The target is a carrier domain-containing protein from Lachnospiraceae bacterium.

Target sequence: MEKEKIKEKLAELIKEVMPEVDEDIKFNVDIEQEYGVNSISIIKLIIAIEKAFEVDFSDYELALDNYSTFDDVVNSIANKLDDLD

Starting minibinder: PSEEEIIELLKEYAKREEIRKLFKEAIRLRGELRDAEARGDEAEAERIENKILRAFKDILKLVTDEDMDKIVEYFKNMSPSEIADILEKVLN

This is the structural model for those sequences.
């Protein structure tokens, strides 16, 4: 799946799961600083990603510290999908 | 939601054996975390914290979406150790 399609699908999930993130989602800004996303709410997003993309996140990947931007999340999804190929 | 409300909510879920096992796993891991911290083993402490978060994620996957939202809101500013503390109160 191309990264642009991953971004579109992820944006839909963010709007559904993280009401603190507004309608104009910026993928190249710091998630915590720009949107006030916390460590526990990122786990809720990860659960939604696992369902929608049929991928798994490891224990290490659950911490908010691993993700500066939503582009980092897109890259993680893309890598996992490439591994399934 | 208040601590009392979250404990009552989680008590209902803890009736399910698979969820109760996850509560017990998080509590056991908190004990291991304390031991690693006492040794100054920061790398092991971080690994254990991530395992507690994994148990918490697995619990969230077994609740309704409405209850997940309430649980996430309550725990949003808590450390893995603090999460395990609340889960222990549910079992006691």
């Amino acid at each position: 799946m191309e990264k642009e399609k991953i971004k579109e699908k992820l944006a839909e999930l963010i709007k559904e799961v993280m009401p603190e993130v507004d309608e104009d989602i910026k993928f190249n800004v710091d998630i915590e600083q720009e949107y006030g996303v916390n460590s526990i709410s990122i786990i809720k997003l990860i659960i939604a990603i696992e369902k929608a993309f049929e991928v798994d996140f490891s224990d290490y990947e659950l911490a908010l510290d691993n993700y500066s931007t939503f582009d980092d999340v897109v890259n993680s999804i893309a890598n996992k999908l490439d591994d399934l190929d | 939601p208040s601590e009392e409300e979250i404990i009552e909510l989680l008590k209902e879920y803890a009736k399910r054996e698979e969820i109760r096992k996850l509560f017990k796993e998080a509590i056991r891991l908190r004990g291991e975390l304390r031991d690693a911290e006492a040794r100054g083993d920061e790398a092991e402490a971080e690994r254990i914290e991530n395992k507690i978060l994994r148990a918490f994620k697995d619990i969230l996957k077994l609740v309704t979406d409405e209850d997940m939202d309430k649980i996430v809101e309550y725990f949003k500013n808590m450390s893995p150790s603090e999460i395990a503390d609340i889960l222990e109160k549910v079992l006691n």

Every structure and outcome here comes from computation, and none has been confirmed by experiment.

Should the binder mutations Asn50Lys/Leu53Tyr/Asp69Tyr/Lys76Ala weaken predicted binding relative to the starting design?

Prediction: Yes, greatly. Binder Tyr53 reaches beyond target Ile43 to Ser39 and Ile40, but Tyr69 gives up a salt bridge to target Lys44, and Lys50 only grazes target Asp59. No single mutation can be blamed. The start remains the current lead.

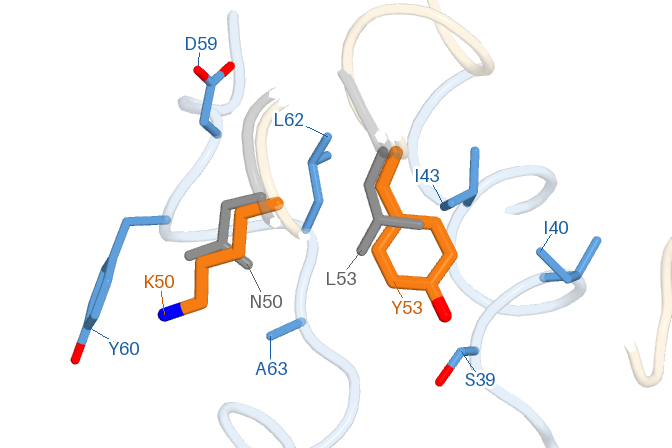
Leu53Tyr and Asn50Lys near target Ile43 and Asp59, with old side chains gray, new ones orange and target residues blue. Only one of the repeated predictions is pictured each time, with dashes for its possible hydrogen bonds; the text counts only contacts that most of the models share.

Does Arg47Met/Arg54Asn/Lys61Arg/Ile83His bind more tightly in the model?

Prediction: No, far less tightly. Binder Arg61 keeps the salt bridge to target Glu50 but leaves Ile47, while Asn54 cannot pair charges with target Asp59. New contacts with target Ile40, Asn38 and Lys51 evidently fail to compensate.

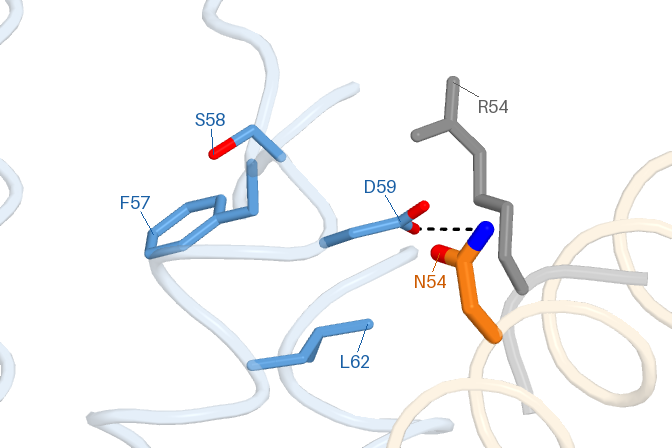
Arg54Asn beside target Asp59 and Leu62.

If we keep only predicted improvements, does Arg54Tyr qualify?

Prediction: It doesn't; binding goes down. The ring lies against target Ser58, Asp59 and Tyr60, but loses arginine's salt bridge and its contact with target Leu62. Binder Asn50 also leaves Asp59, perhaps displaced by the ring.

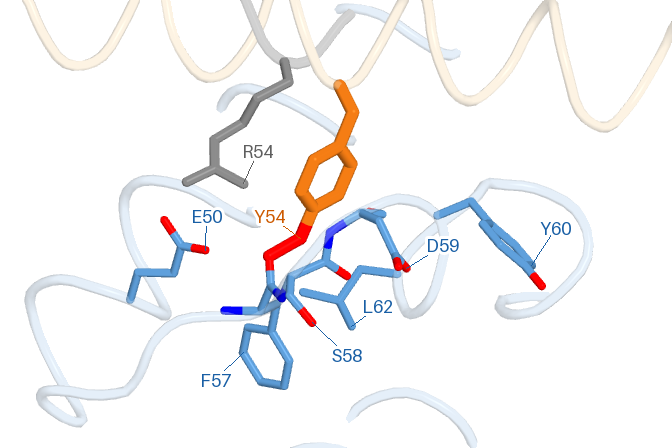
Arg54Tyr beside target Ser58, Asp59 and Tyr60.

Should we expect Arg54Lys/Phe56Met/Lys57Glu/Lys76Asn to bind worse than the current lead?

Prediction: Yes, worse. Binder Glu57 puts a negative charge beside target Glu50, plausibly turning attraction into repulsion. The candidate also loses position 54's salt bridge and position 56's contact with target Ile40.

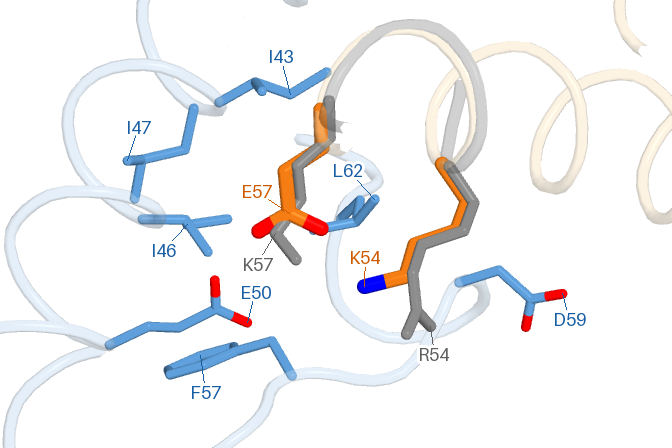
Lys57Glu and Arg54Lys near target Glu50 and Asp59.

Does Asn50Asp/Lys57Arg/Lys61Glu/Val72Leu tighten modelled binding?

Prediction: No, it loosens it. Binder Arg57 preserves the salt bridge to target Glu50, but Glu61 now confronts that acid with a like charge. Target Asp59 also loses its contact with binder position 50 and its salt bridge to Arg54.

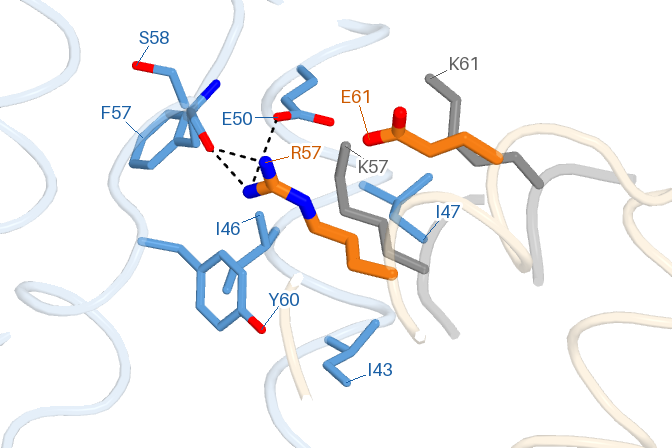
Lys57Arg and Lys61Glu near target Ile47 and Glu50.

Does Leu53Gln/Lys57Gly/Leu60Ile/Lys61Phe earn a place as a predicted improvement?

Prediction: It doesn't; binding falls sharply. The candidate cannot be placed reliably on the target, so its contacts are unknown. Removing both lysines that pair with target Glu50, while altering the leucines covering target Ile43 and Ile47, is a likely cause.

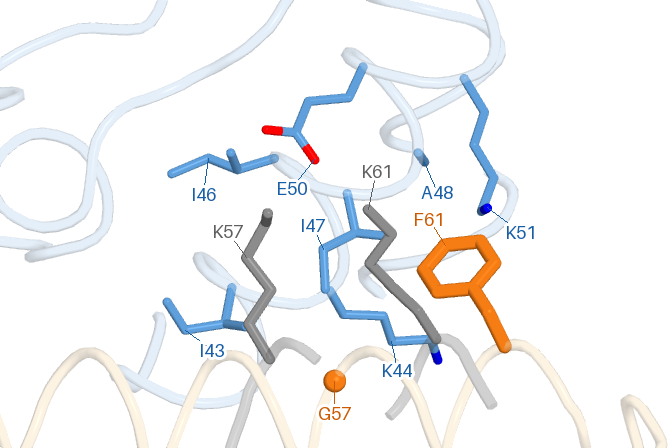
Lys57Gly and Lys61Phe with target Ile47 and Glu50.

Is Leu60Pro alone expected to weaken binding?

Prediction: Yes, severely. Binder Leu60 rests against target Ile47, and with proline no dependable binding arrangement emerges. Proline lacks the backbone hydrogen a helix needs, so it probably distorts the binder's third helix, which supplies most of the interface.

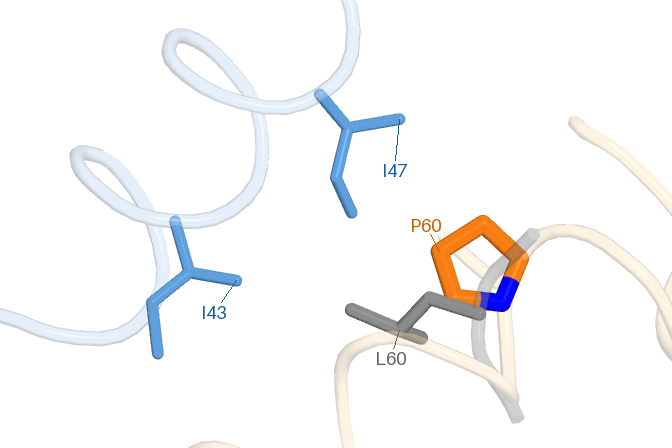
Leu60Pro with target Ile43 and Ile47.

Is Arg47Tyr/Lys51Tyr/Asp69Tyr/Lys76Phe predicted to hold the target more tightly?

Prediction: No, much less tightly. Four charged binder residues become aromatic, and the docking turns uncertain. Only Asp69 had a firm contact, its salt bridge to target Lys44, so the old contacts offer just a partial explanation.

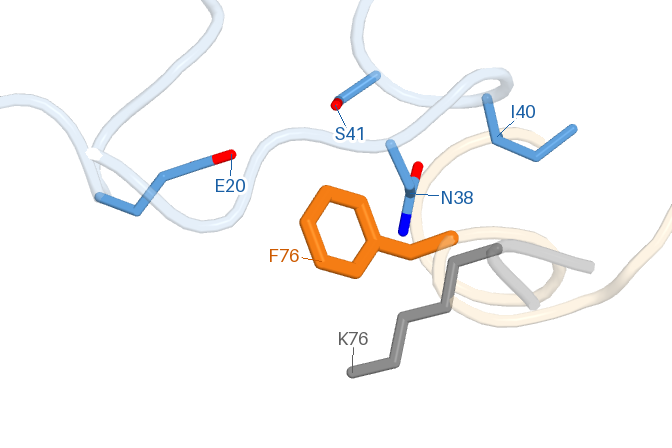
Lys76Phe with target Asn38 and Ile40.

Does Arg54Gly make the cut on computed binding?

Prediction: It does; binding goes up. Glycine surrenders the salt bridge to target Asp59, but binder Lys57 gains a hydrogen bond to the backbone of target Phe57, and binder Ile83 meets target Ile40. Since tyrosine here does harm, removing bulk may let the helix settle better. This candidate becomes the current lead.

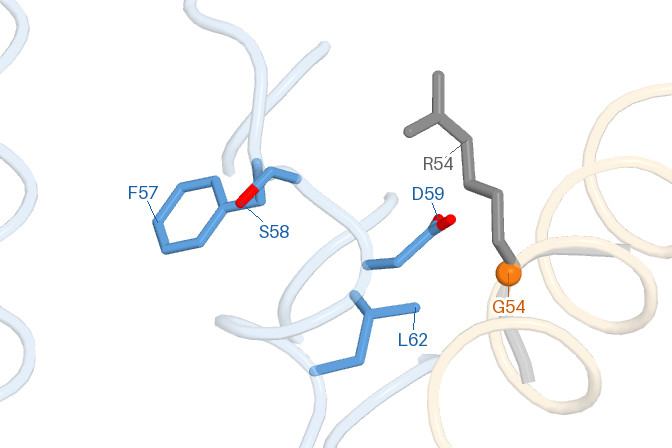
Arg54Gly near target Phe57, Asp59 and Leu62.

Should Lys51Ala/Leu53Val/Lys57Val/Met68Val lower predicted binding from this new lead?

Prediction: Yes, by a wide margin, with no trustworthy placement on the target. Valine cannot reproduce binder Lys57's salt bridge or hydrogen bond, and the shorter side chains probably cover target Ile43 and Ile47 poorly.

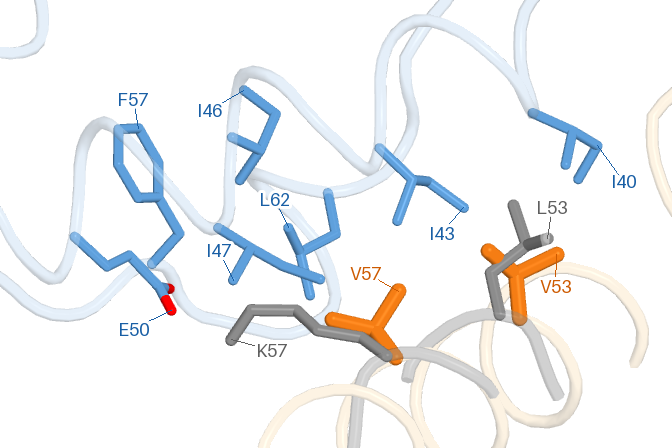
Lys57Val and Leu53Val with target Ile43, Ile47 and Glu50.

Does Asn50Leu give a tighter modelled complex?

Prediction: Yes, tighter. Binder Asn50 lay against target Asp59 and Tyr60, whereas leucine contacts Tyr60 and Ala63. An aromatic ring and a methyl group plausibly suit a nonpolar partner better. Leu50 joins Gly54 in the current lead.

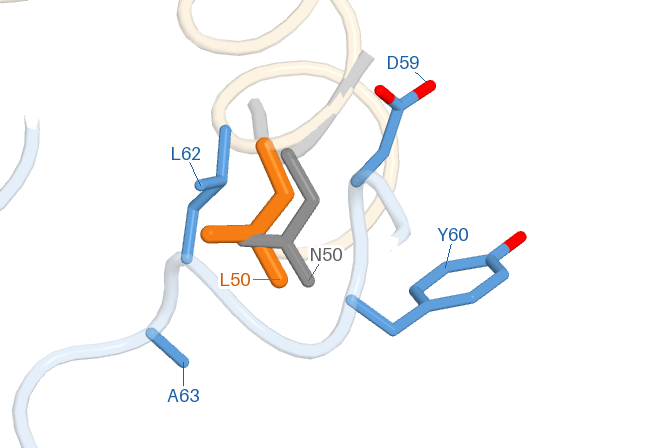
Asn50Leu beside target Tyr60 and Ala63.

Does Lys76Ser count as a predicted gain?

Prediction: It doesn't; binding is essentially flat. This binder loop residue loses a backbone hydrogen bond with target Asn38, while binder Val72 regains contact with target Ile40. The changes may be minor or may cancel, and the lead stands.

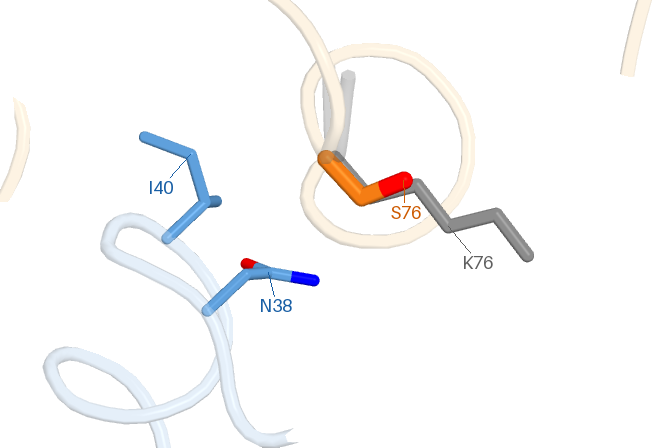
Lys76Ser near target Asn38 and Ile40.

Should we expect weaker binding from Leu22Asp/Lys51His/Lys76Ser/Asn77Gly?

Prediction: No, it should bind better. Binder Lys51 only brushed target Asp59 and Tyr60; histidine nestles against both and hydrogen bonds to Asp59. The other three positions now make little or no contact, so His51 is a plausible contributor, though no candidate isolates it. All four mutations enter the current lead.

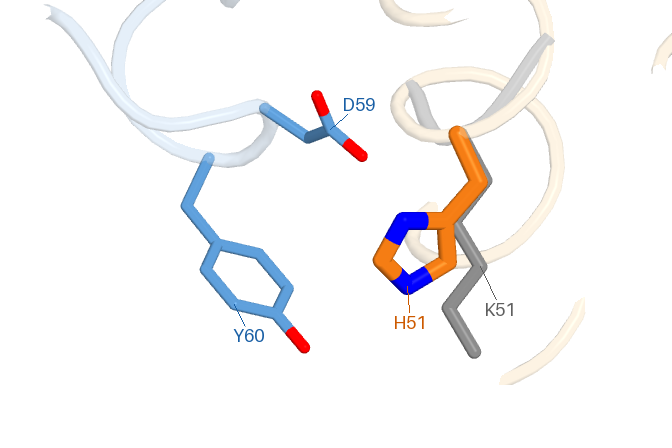
Lys51His beside target Asp59 and Tyr60.

Does Phe56Ile bind more tightly in the model?

Prediction: No, about as tightly. The smaller side chain loses touch with target Ile40, but binder Phe75 picks up that contact, which may offset the loss. The lead keeps Phe56.

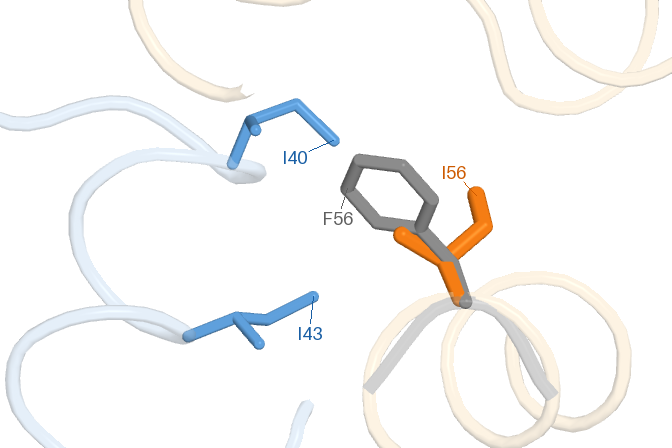
Phe56Ile near target Ile40 and Ile43.

Is Gly54Asn/Met68Tyr/Asp69Glu/Ser76Asp worth keeping for its predicted binding?

Prediction: It isn't; binding drops steeply. Binder Asn54 hydrogen bonds to target Asp59, yet binder Arg47, Leu50 and His51 all lose target Tyr60, as though the helix had shifted. Glu69, despite retaining the charge, also misses target Lys44.

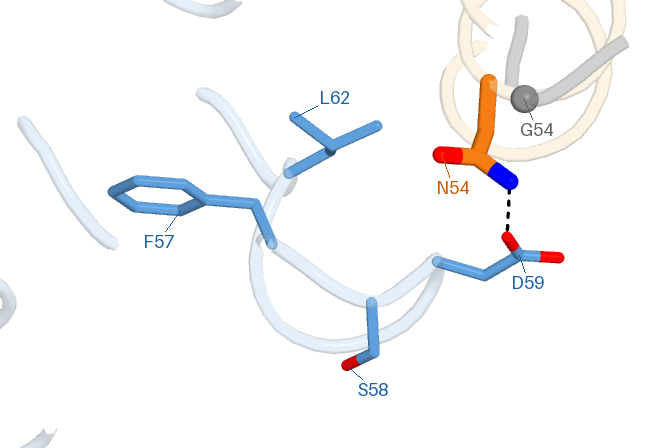
Gly54Asn beside target Asp59 and Leu62.

Is Met68Ile/Val72Asp/Phe75Glu/Gly77Thr expected to bind worse than the current lead?

Prediction: Yes, far worse. Binder Asp72 gains a salt bridge to target Lys44 but abandons Ile40, and Ile68 no longer reaches target Ile47. An added charge pair appears a poor trade for nonpolar packing.

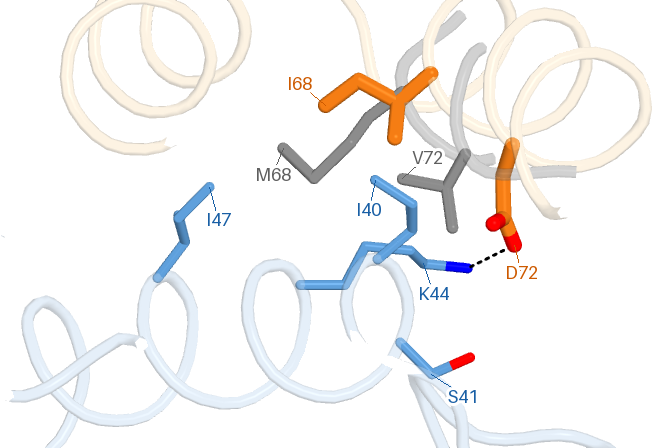
Val72Asp and Met68Ile near target Ile40, Lys44 and Ile47.

Does Leu50Gly/His51Lys/Gly54Arg/Ser76Lys strengthen computed binding?

Prediction: No, it weakens it greatly. Salt bridges form with target Asp56 and Asp59, but binder positions 50 and 51 let go of target Tyr60, and bulk returns at 54. Again, extra charge pairs do not rescue the candidate.

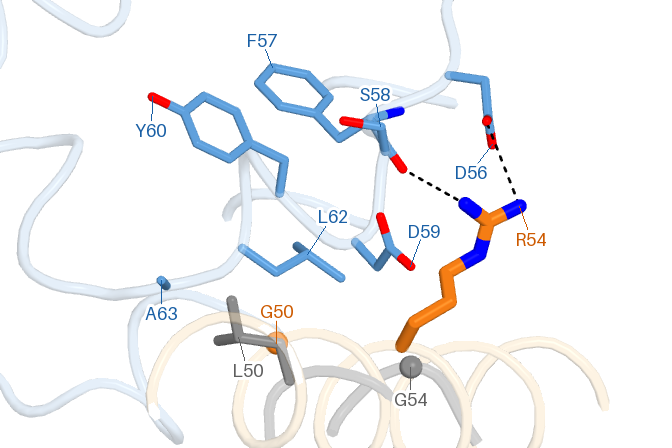
Gly54Arg and Leu50Gly near target Asp56, Asp59 and Tyr60.

Does Leu53Val qualify as a predicted improvement?

Prediction: It doesn't; binding declines. Valine still meets target Ile43 and adds Leu62, so the contacts don't explain the drop. One possibility is that valine, branched close to the backbone, suits a helix less well than leucine.

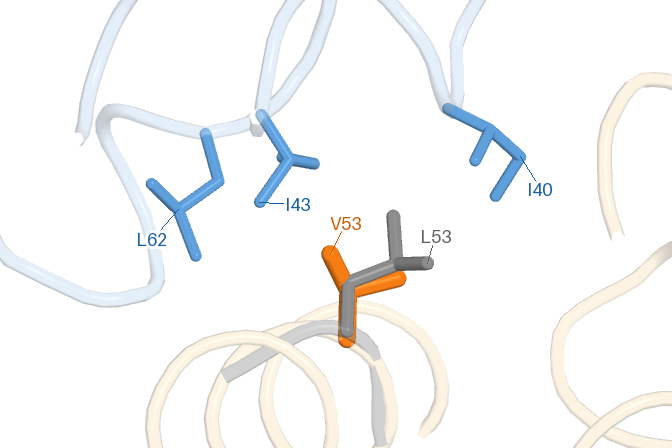
Leu53Val beside target Ile43 and Leu62.

The best design overall carries Leu22Asp/Asn50Leu/Lys51His/Arg54Gly/Lys76Ser/Asn77Gly and is predicted to bind far better than the start.

Final sequence: PSEEEIIELLKEYAKREEIRKDFKEAIRLRGELRDAEARGDEAEAERIELHILGAFKDILKLVTDEDMDKIVEYFSGMSPSEIADILEKVLN

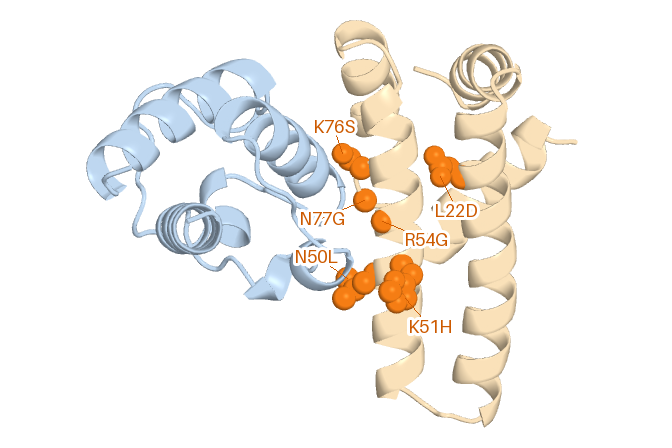
The final complex, with the target pale blue, the binder pale orange and side chains that differ from the start as orange spheres.

The predictions favor a binder that covers target Ile40, Ile43 and Ile47 with nonpolar side chains: Leu53, Leu60, Met68 and Val72, with either phenylalanine or isoleucine at 56. Around that core, they favor positive charges at binder 57 and 61 facing target Glu50, and aspartate at 69 facing target Lys44, though much of this evidence comes from grouped mutations. Near target Asp59, Tyr60 and Ala63, they favor glycine at binder 54, leucine at 50 and, less certainly, histidine at 51.

They disfavor acids facing target Glu50, bulk at binder 54, valine at 53, proline at 60, and salt bridges gained at the expense of nonpolar packing.